Biochemist: The target is a putative acyl carrier protein from Lachnoanaerobaculum.

Target sequence: MREEIIKIIAEVLKKDVSVIEAGLDDANTWDSLNRVEIMFAVEDEYGITFEEDELPEINTPAKFIALAIKKAEE

Starting binder: NEEEEEELEAMEKMANRLIEMVVDDLHKKGYISEEEREEVFNLIRRRIQEVLKKKGKTRREMEEVVRDQLREVVEEIVEAHKARQ

Here is the predicted structure of the unmutated complex.
């Protein structure tokens, strides 16, 4: 799951997977509009739903991926 | 029905959060001023609400509306900023 989400992020951002992996803890790896696209793409792929009160916390790719995995396991 | 109203309300809350995030980003990047933030927020919110009023939308369809309106307005703002340069 983690590796697949990294590939989705890379595809939306049009960057190499290695760039995403290097920037997992960096909020500047992605912009707000691409965060929206990535969030909805992951919801669709895994059948999960993000809630509005969760969004302020997931400002880096690493935090986003951790939340997505947690929701998929619930 | 009541279930559809709850889903619409949840989507509107999500949309408001996403709009705020995008508006903050536009301001930080210099595309809009501090004074323009509320105007741009309300513009995007009204466009989304207008489309979401149409019946029969699933959550995925509502998310597509939110994404499309955010992208369209951002592109309009960025292009208008470029025209001033």
């Amino acid at each position: 799951m983690r590796e697949e989400i990294i590939k989705i992020i890379a595809e939306v951002l049009k960057k190499d997977v290695s760039v995403i992996e290097a920037g997992l803890d960096d909020a500047n790896t992605w912009d707000s509009l691409n965060r929206v696209e990535i969030m909805f793409a992951v919801e669709d792929e895994y059948g999960i739903t993000f809630e509005e009160d969760e969004l302020p916390e997931i400002n880096t790719p690493a935090k986003f991926i951790a939340l997505a995995i947690k929701k998929a396991e619930e | 029905n009541e279930e559809e109203e709850e889903e619409l309300e949840a989507m509107e809350k999500m949309a408001n959060r996403l709009i705020e995030m995008v508006v903050d980003d536009l301001h930080k990047k210099g595309y809009i001023s501090e004074e323009e933030r509320e105007e741009v927020f309300n513009l995007i919110r009204r466009r989304i609400q207008e489309v979401l009023k149409k019946k029969g939308k699933t959550r995925r369809e509502m998310e597509e509306v939110v994404r499309d309106q955010l992208r369209e307005v951002v592109e309009e703002i960025v292009e208008a900023h470029k025209a001033r340069q």

Structural biologist: All the structures and binding effects here come from a prediction model, not from laboratory measurement.

Biochemist: What does R60Y do? In the binder's third helix, R60 forms a salt bridge with target D44.

Structural biologist: It is predicted to be neutral. Tyrosine still rests against D44 without the charge pairing, so that bridge seems dispensable.

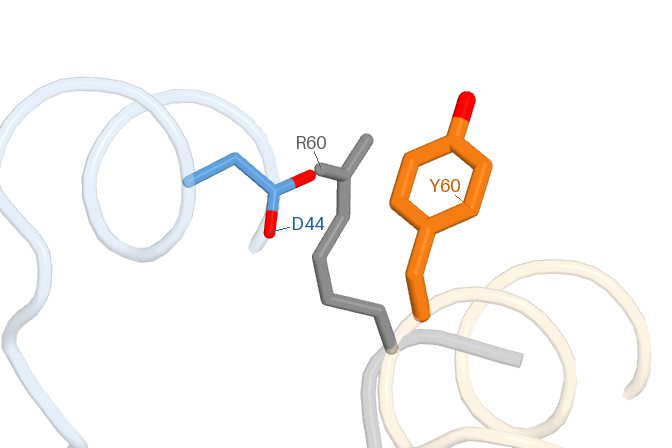
R60Y beside target D44, with the old side chain gray, the new one orange and target residues blue. Each close-up shows one of several predicted models, with close polar atoms joined by dashes; a bond that most other predictions lack is treated as absent in the text.

Biochemist: And R17Y/R60I? R17, in the first helix, lies against target L55 and P56, while R60 pairs with D44.

Structural biologist: Predicted binding is about the same. Y17 keeps those neighbors and I60 touches D44, suggesting that uncharged bulk can serve at both positions.

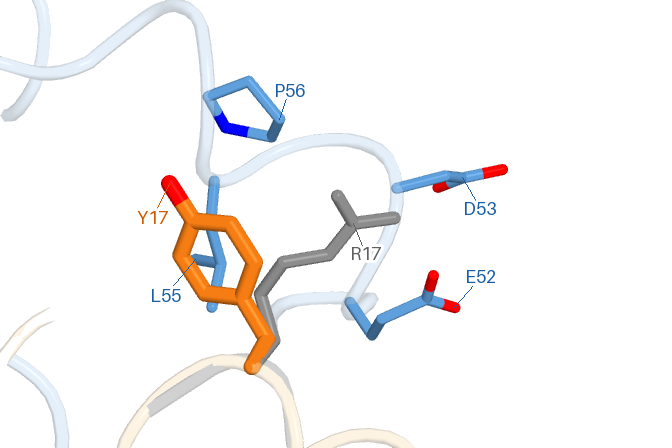
R17Y with target E52, D53, L55 and P56.

Biochemist: R60K/L70F alters the D44 partner and a third-helix leucine that contacts target V36.

Structural biologist: This variant is predicted to bind more weakly. K60 only grazes D44, and F70 hardly reaches target L33 and V36. Since position 60 tolerates other changes, I suspect the ring fits poorly at 70.

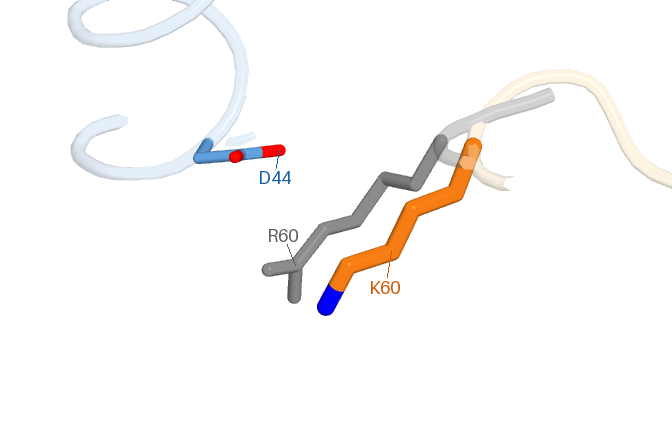
R60K with target D44.

Biochemist: What about E63M/L70R? Binder E63 sits against target F40, near the like charge of E43, and L70 meets V36.

Structural biologist: The pair is predicted to impair binding severely. M63 stays on F40, while R70 lies against target L33 and V36 and hydrogen-bonds to the S32 backbone. A charge on that hydrophobic patch is probably costly, though neither change appears alone.

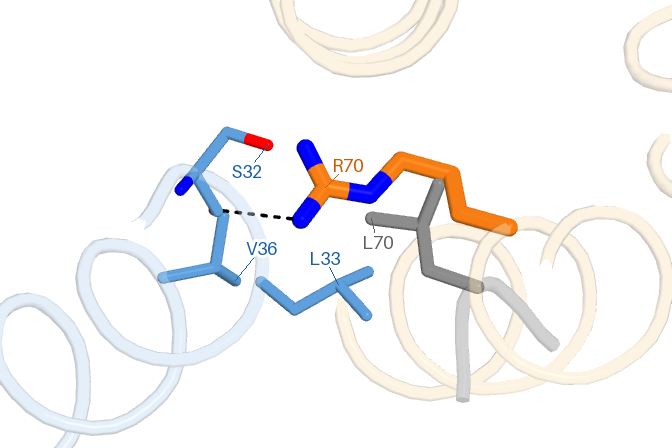
L70R with target S32, L33 and V36.

Biochemist: L18V/D25A changes the first helix. L18 nestles among target V36, M39, F40 and L55, and D25 hydrogen-bonds to target S32.

Structural biologist: Together they are predicted to be deleterious. Valine reaches only V36, and alanine cannot make the hydrogen bond. Either loss could be responsible.

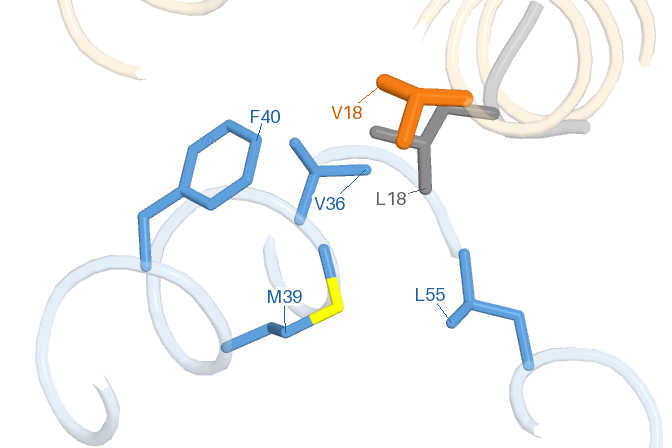
L18V with target V36, M39, F40 and L55.

Biochemist: And V22T/R71D? Binder V22 touches target S32, while R71 leans on target L33 and pairs with E37.

Structural biologist: That variant is predicted to bind more weakly. Both new side chains make only glancing contact. Replacing a salt bridge with another acid on this acidic face may explain it, though T22 could contribute.

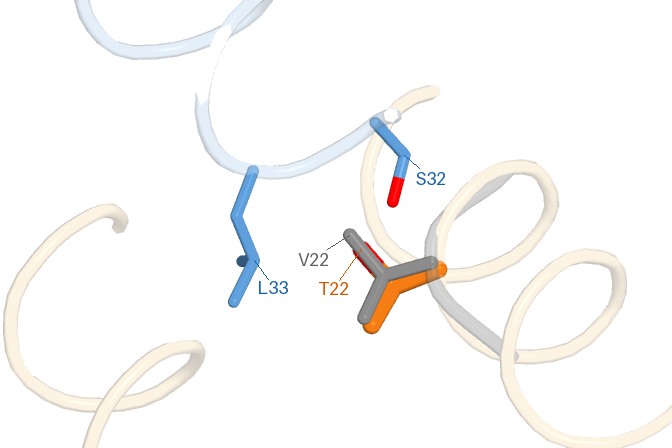
V22T with target S32 and L33.

Biochemist: K29M replaces a lysine that bridges to D31 in a target loop.

Structural biologist: The change is predicted to be neutral. Methionine finds no lasting contact, so the bridge apparently adds little.

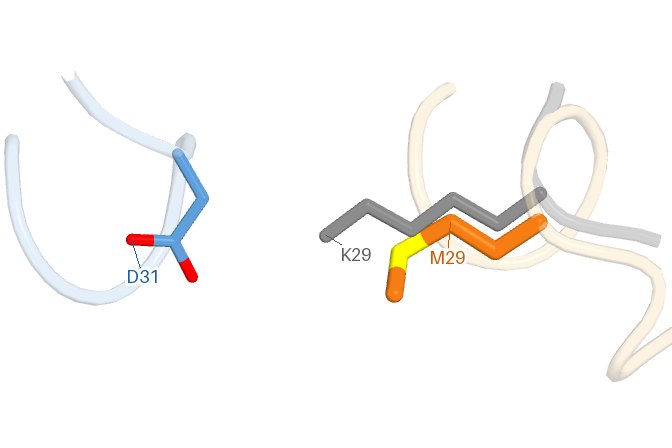
K29M with target D31.

Biochemist: How does R67K fare? That third-helix arginine lies across target E37 and F40.

Structural biologist: No real difference in binding is predicted. Lysine keeps E37 and loses F40, so a long, positive side chain may suffice.

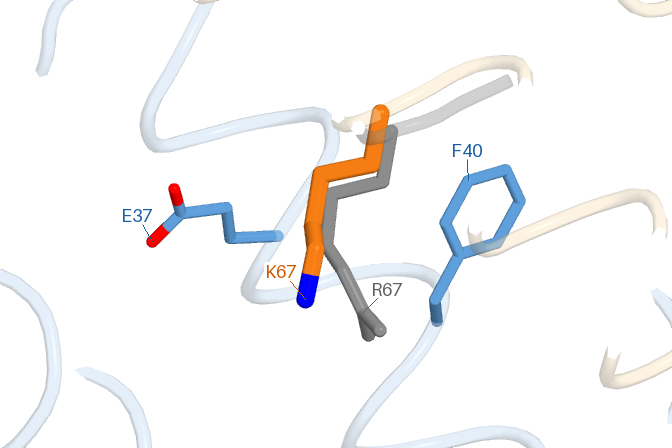
R67K with target E37 and F40.

Biochemist: L18Y/R60S changes the leucine among target V36, M39, F40 and L55, plus the arginine at D44.

Structural biologist: It is predicted to bind far more weakly. Y18 keeps the same neighbors and S60 leaves the target. The contacts hardly explain so large a drop, but a bulky, polar-tipped ring may suit that hydrophobic site badly.

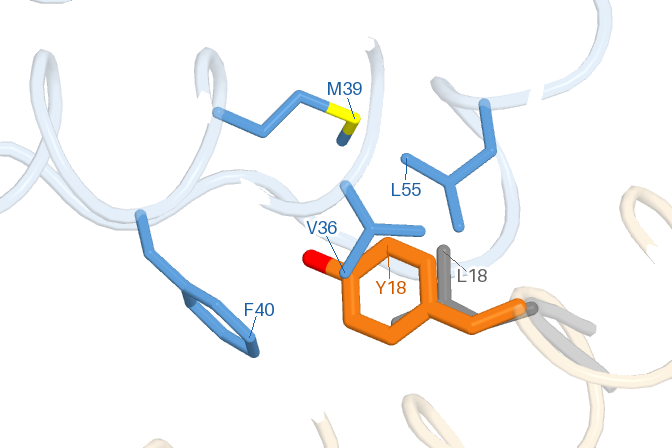
L18Y with target V36, M39, F40 and L55.

Biochemist: What about R60F, again at the salt bridge to target D44?

Structural biologist: It is predicted to leave binding essentially unchanged. Phenylalanine rests on D44 much as tyrosine does, further suggesting that the charge is optional.

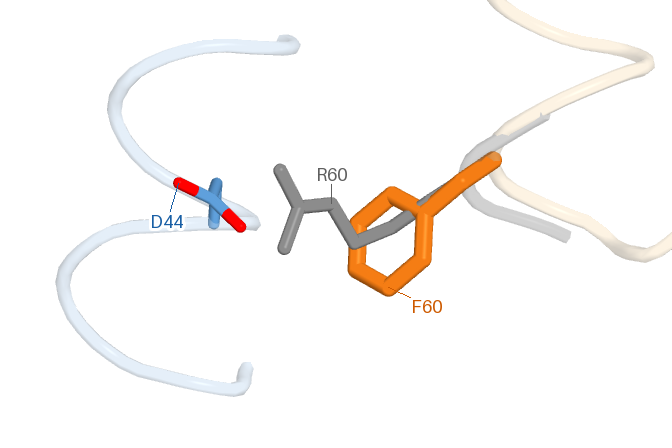
R60F with target D44.

Biochemist: And L18V alone, at the leucine touching target V36, M39, F40 and L55?

Structural biologist: That is predicted to be neutral. Valine touches only V36, but binder M14 now reaches M39, perhaps compensating. This points to D25A, alone or in combination, as the trouble in L18V/D25A.

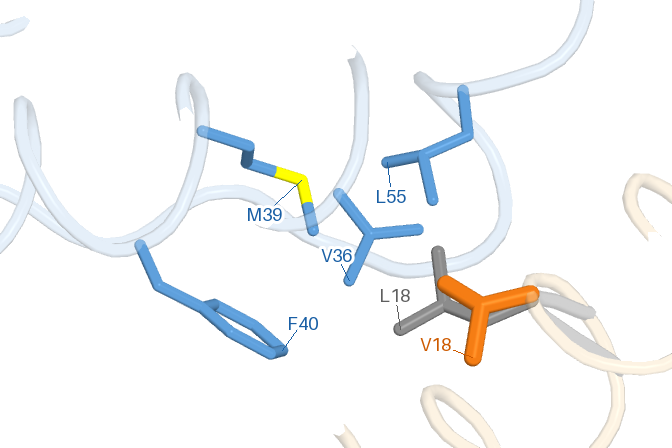
L18V with target V36, M39, F40 and L55.

Biochemist: Next is R59S/R71M. Binder R59 touches target loop residue T49 and hydrogen-bonds to the F50 backbone, while R71 contacts L33 and bridges to E37.

Structural biologist: These changes are predicted to impair binding. S59 has no stable contact, and M71 keeps only L33. R59's loop contacts also vanish in neutral variants, so the lost E37 bridge is the likelier cause.

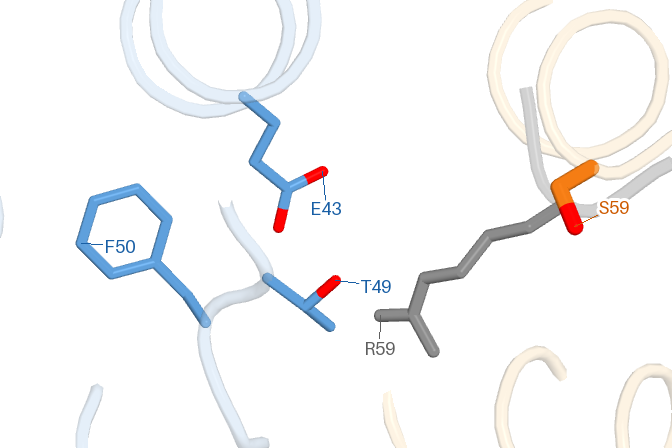
R59S with target E43, T49 and F50.

Biochemist: L18N/V74E changes the leucine in the target's hydrophobic patch and a third-helix valine on target L33.

Structural biologist: The variant is predicted to be strongly deleterious. N18 touches only V36, and E74 stays on L33. Valine at 18 loses the same contacts harmlessly, so polarity at one or both positions probably matters more than size.

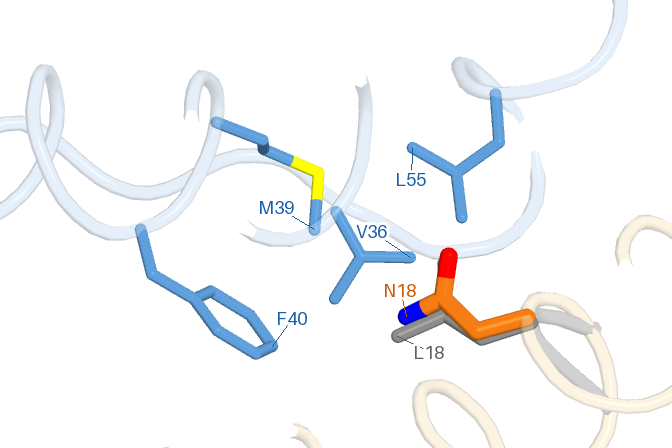
L18N with target V36, M39, F40 and L55.

Biochemist: What of D25E/E63R? D25 hydrogen-bonds to target S32, and E63 lies on target F40 near E43.

Structural biologist: It is predicted to bind more tightly and becomes the running best. The longer E25 touches target D31 and hydrogen-bonds to both the side chain and backbone of S32. R63 stays on F40, hydrogen-bonds to its backbone, and bridges to target E43 and D44. Better reach and repulsion turned to attraction could both help, but their shares are unknown.

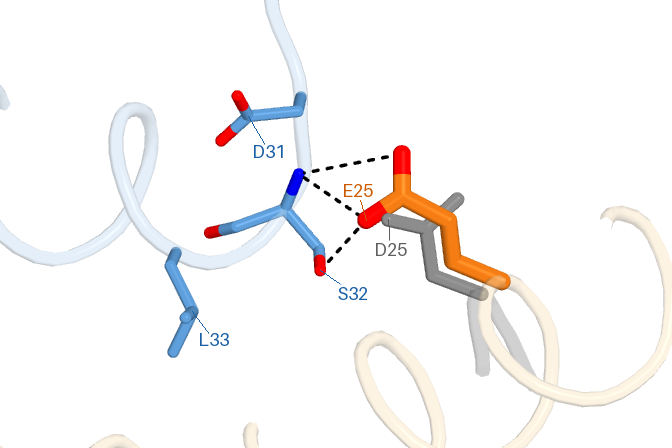
D25E with target D31, S32 and L33.

Biochemist: On that background, K55Y changes a binder loop residue with no persistent target contact.

Structural biologist: It is predicted to be neutral, presumably because tyrosine also stays clear of the target.

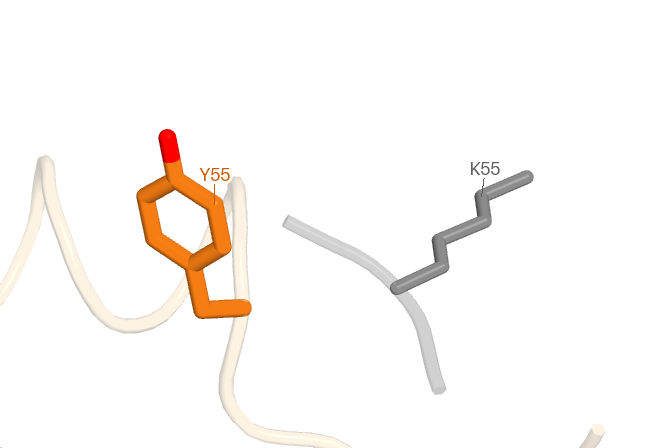
K55Y, with the old binder laid onto the new pose and no target residue close enough to draw.

Biochemist: And R63K? The arginine contacts target F40, including its backbone, and bridges to E43 and D44.

Structural biologist: Lysine is predicted to improve binding, so this is now the running best, with E25 retained. K63 keeps the F40 packing and the salt bridges but loses the backbone hydrogen bond. Binder M14 gains contact with target M39, and L70 with V36. The helices may settle better, though the contacts give no clear explanation.

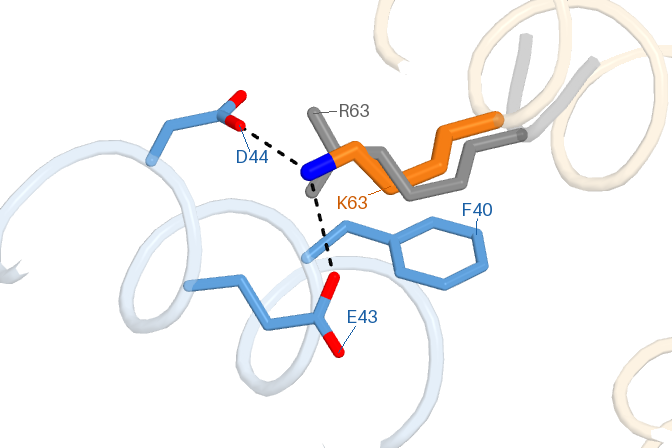
R63K with target F40, E43 and D44.

Biochemist: K13R/K63R changes a first-helix lysine touching target E52, and the lysine at F40, E43 and D44.

Structural biologist: This is predicted to bind more weakly than the running best. R13 adds a salt bridge to E52, and R63 regains its backbone hydrogen bond. Undoing R63K probably outweighs anything R13 offers.

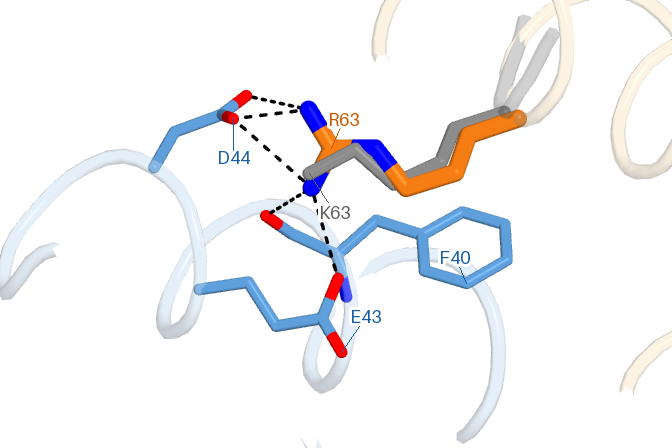
K63R with target F40, E43 and D44.

Biochemist: What about R17K/R67V? In the running best, R17 touches target E52 and L55, and R67 touches target E37.

Structural biologist: The combination is predicted to be deleterious. K17 adds target P56 and V67 adds F40, while binder V74 slips off target L33. Losing the positive charge beside E37 may be the cost, but R17K cannot be excluded.

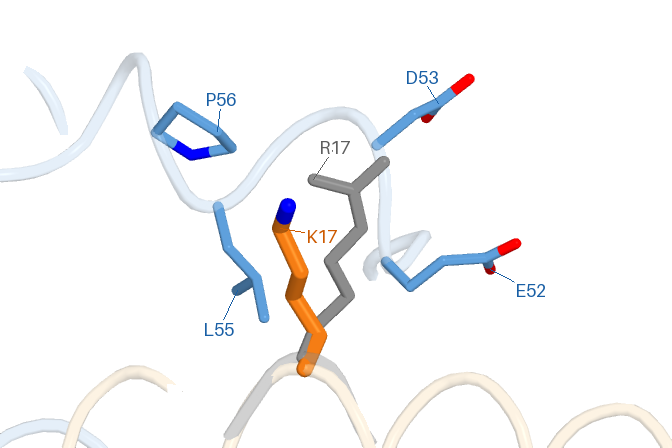
R17K with target E52, D53, L55 and P56.

Biochemist: And R17K/K63R, changing the residue on target E52 and L55 and the one at F40, E43 and D44?

Structural biologist: It is predicted to impair binding. K17 keeps only E52, while R63 retains the bridges and hydrogen-bonds to the F40 backbone. The result again fits a preference for lysine at 63, though the lost L55 contact may contribute.

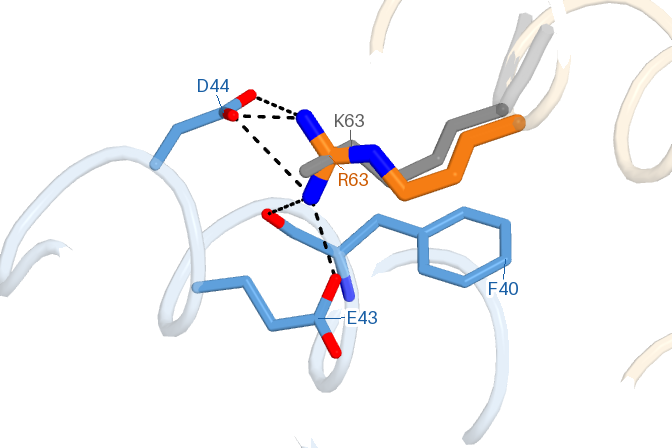
K63R with target F40, E43 and D44.

Biochemist: Which design is best overall?

Structural biologist: The one carrying D25E/E63K relative to the start. It is predicted to bind far more tightly, with a confidently modelled interface.

Final binder: NEEEEEELEAMEKMANRLIEMVVDELHKKGYISEEEREEVFNLIRRRIQEVLKKKGKTRREMKEVVRDQLREVVEEIVEAHKARQ

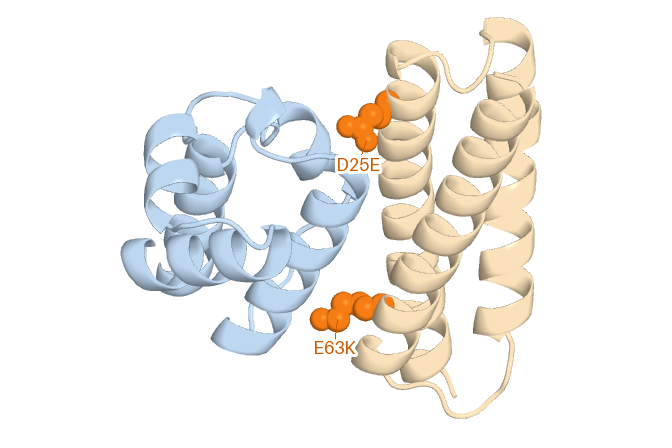
The final complex, with the target pale blue, the binder pale orange and side chains that differ from the start as orange spheres.

Biochemist: So what does this target want from a binder?

Structural biologist: The predictions favor a hydrophobic center with matching polar partners around it. Binder M14, L18, V66, L70 and V74 cover target L33, V36, M39, F40 and L55. Leucine or valine serves at 18, and 70 and 74 seem best left aliphatic.

At the edges, they favor glutamate at 25 to reach target S32, and a positive residue at 63, preferably lysine, facing target E43 and D44. Positive side chains at 67 and 71, beside target E37, look worth keeping. Binder positions 29, 55 and 60 appear more forgiving.

They argue against polar or aromatic replacements at 18 and 70, acids at 63, 71 and 74, and alanine at 25, although those warnings rest on paired changes.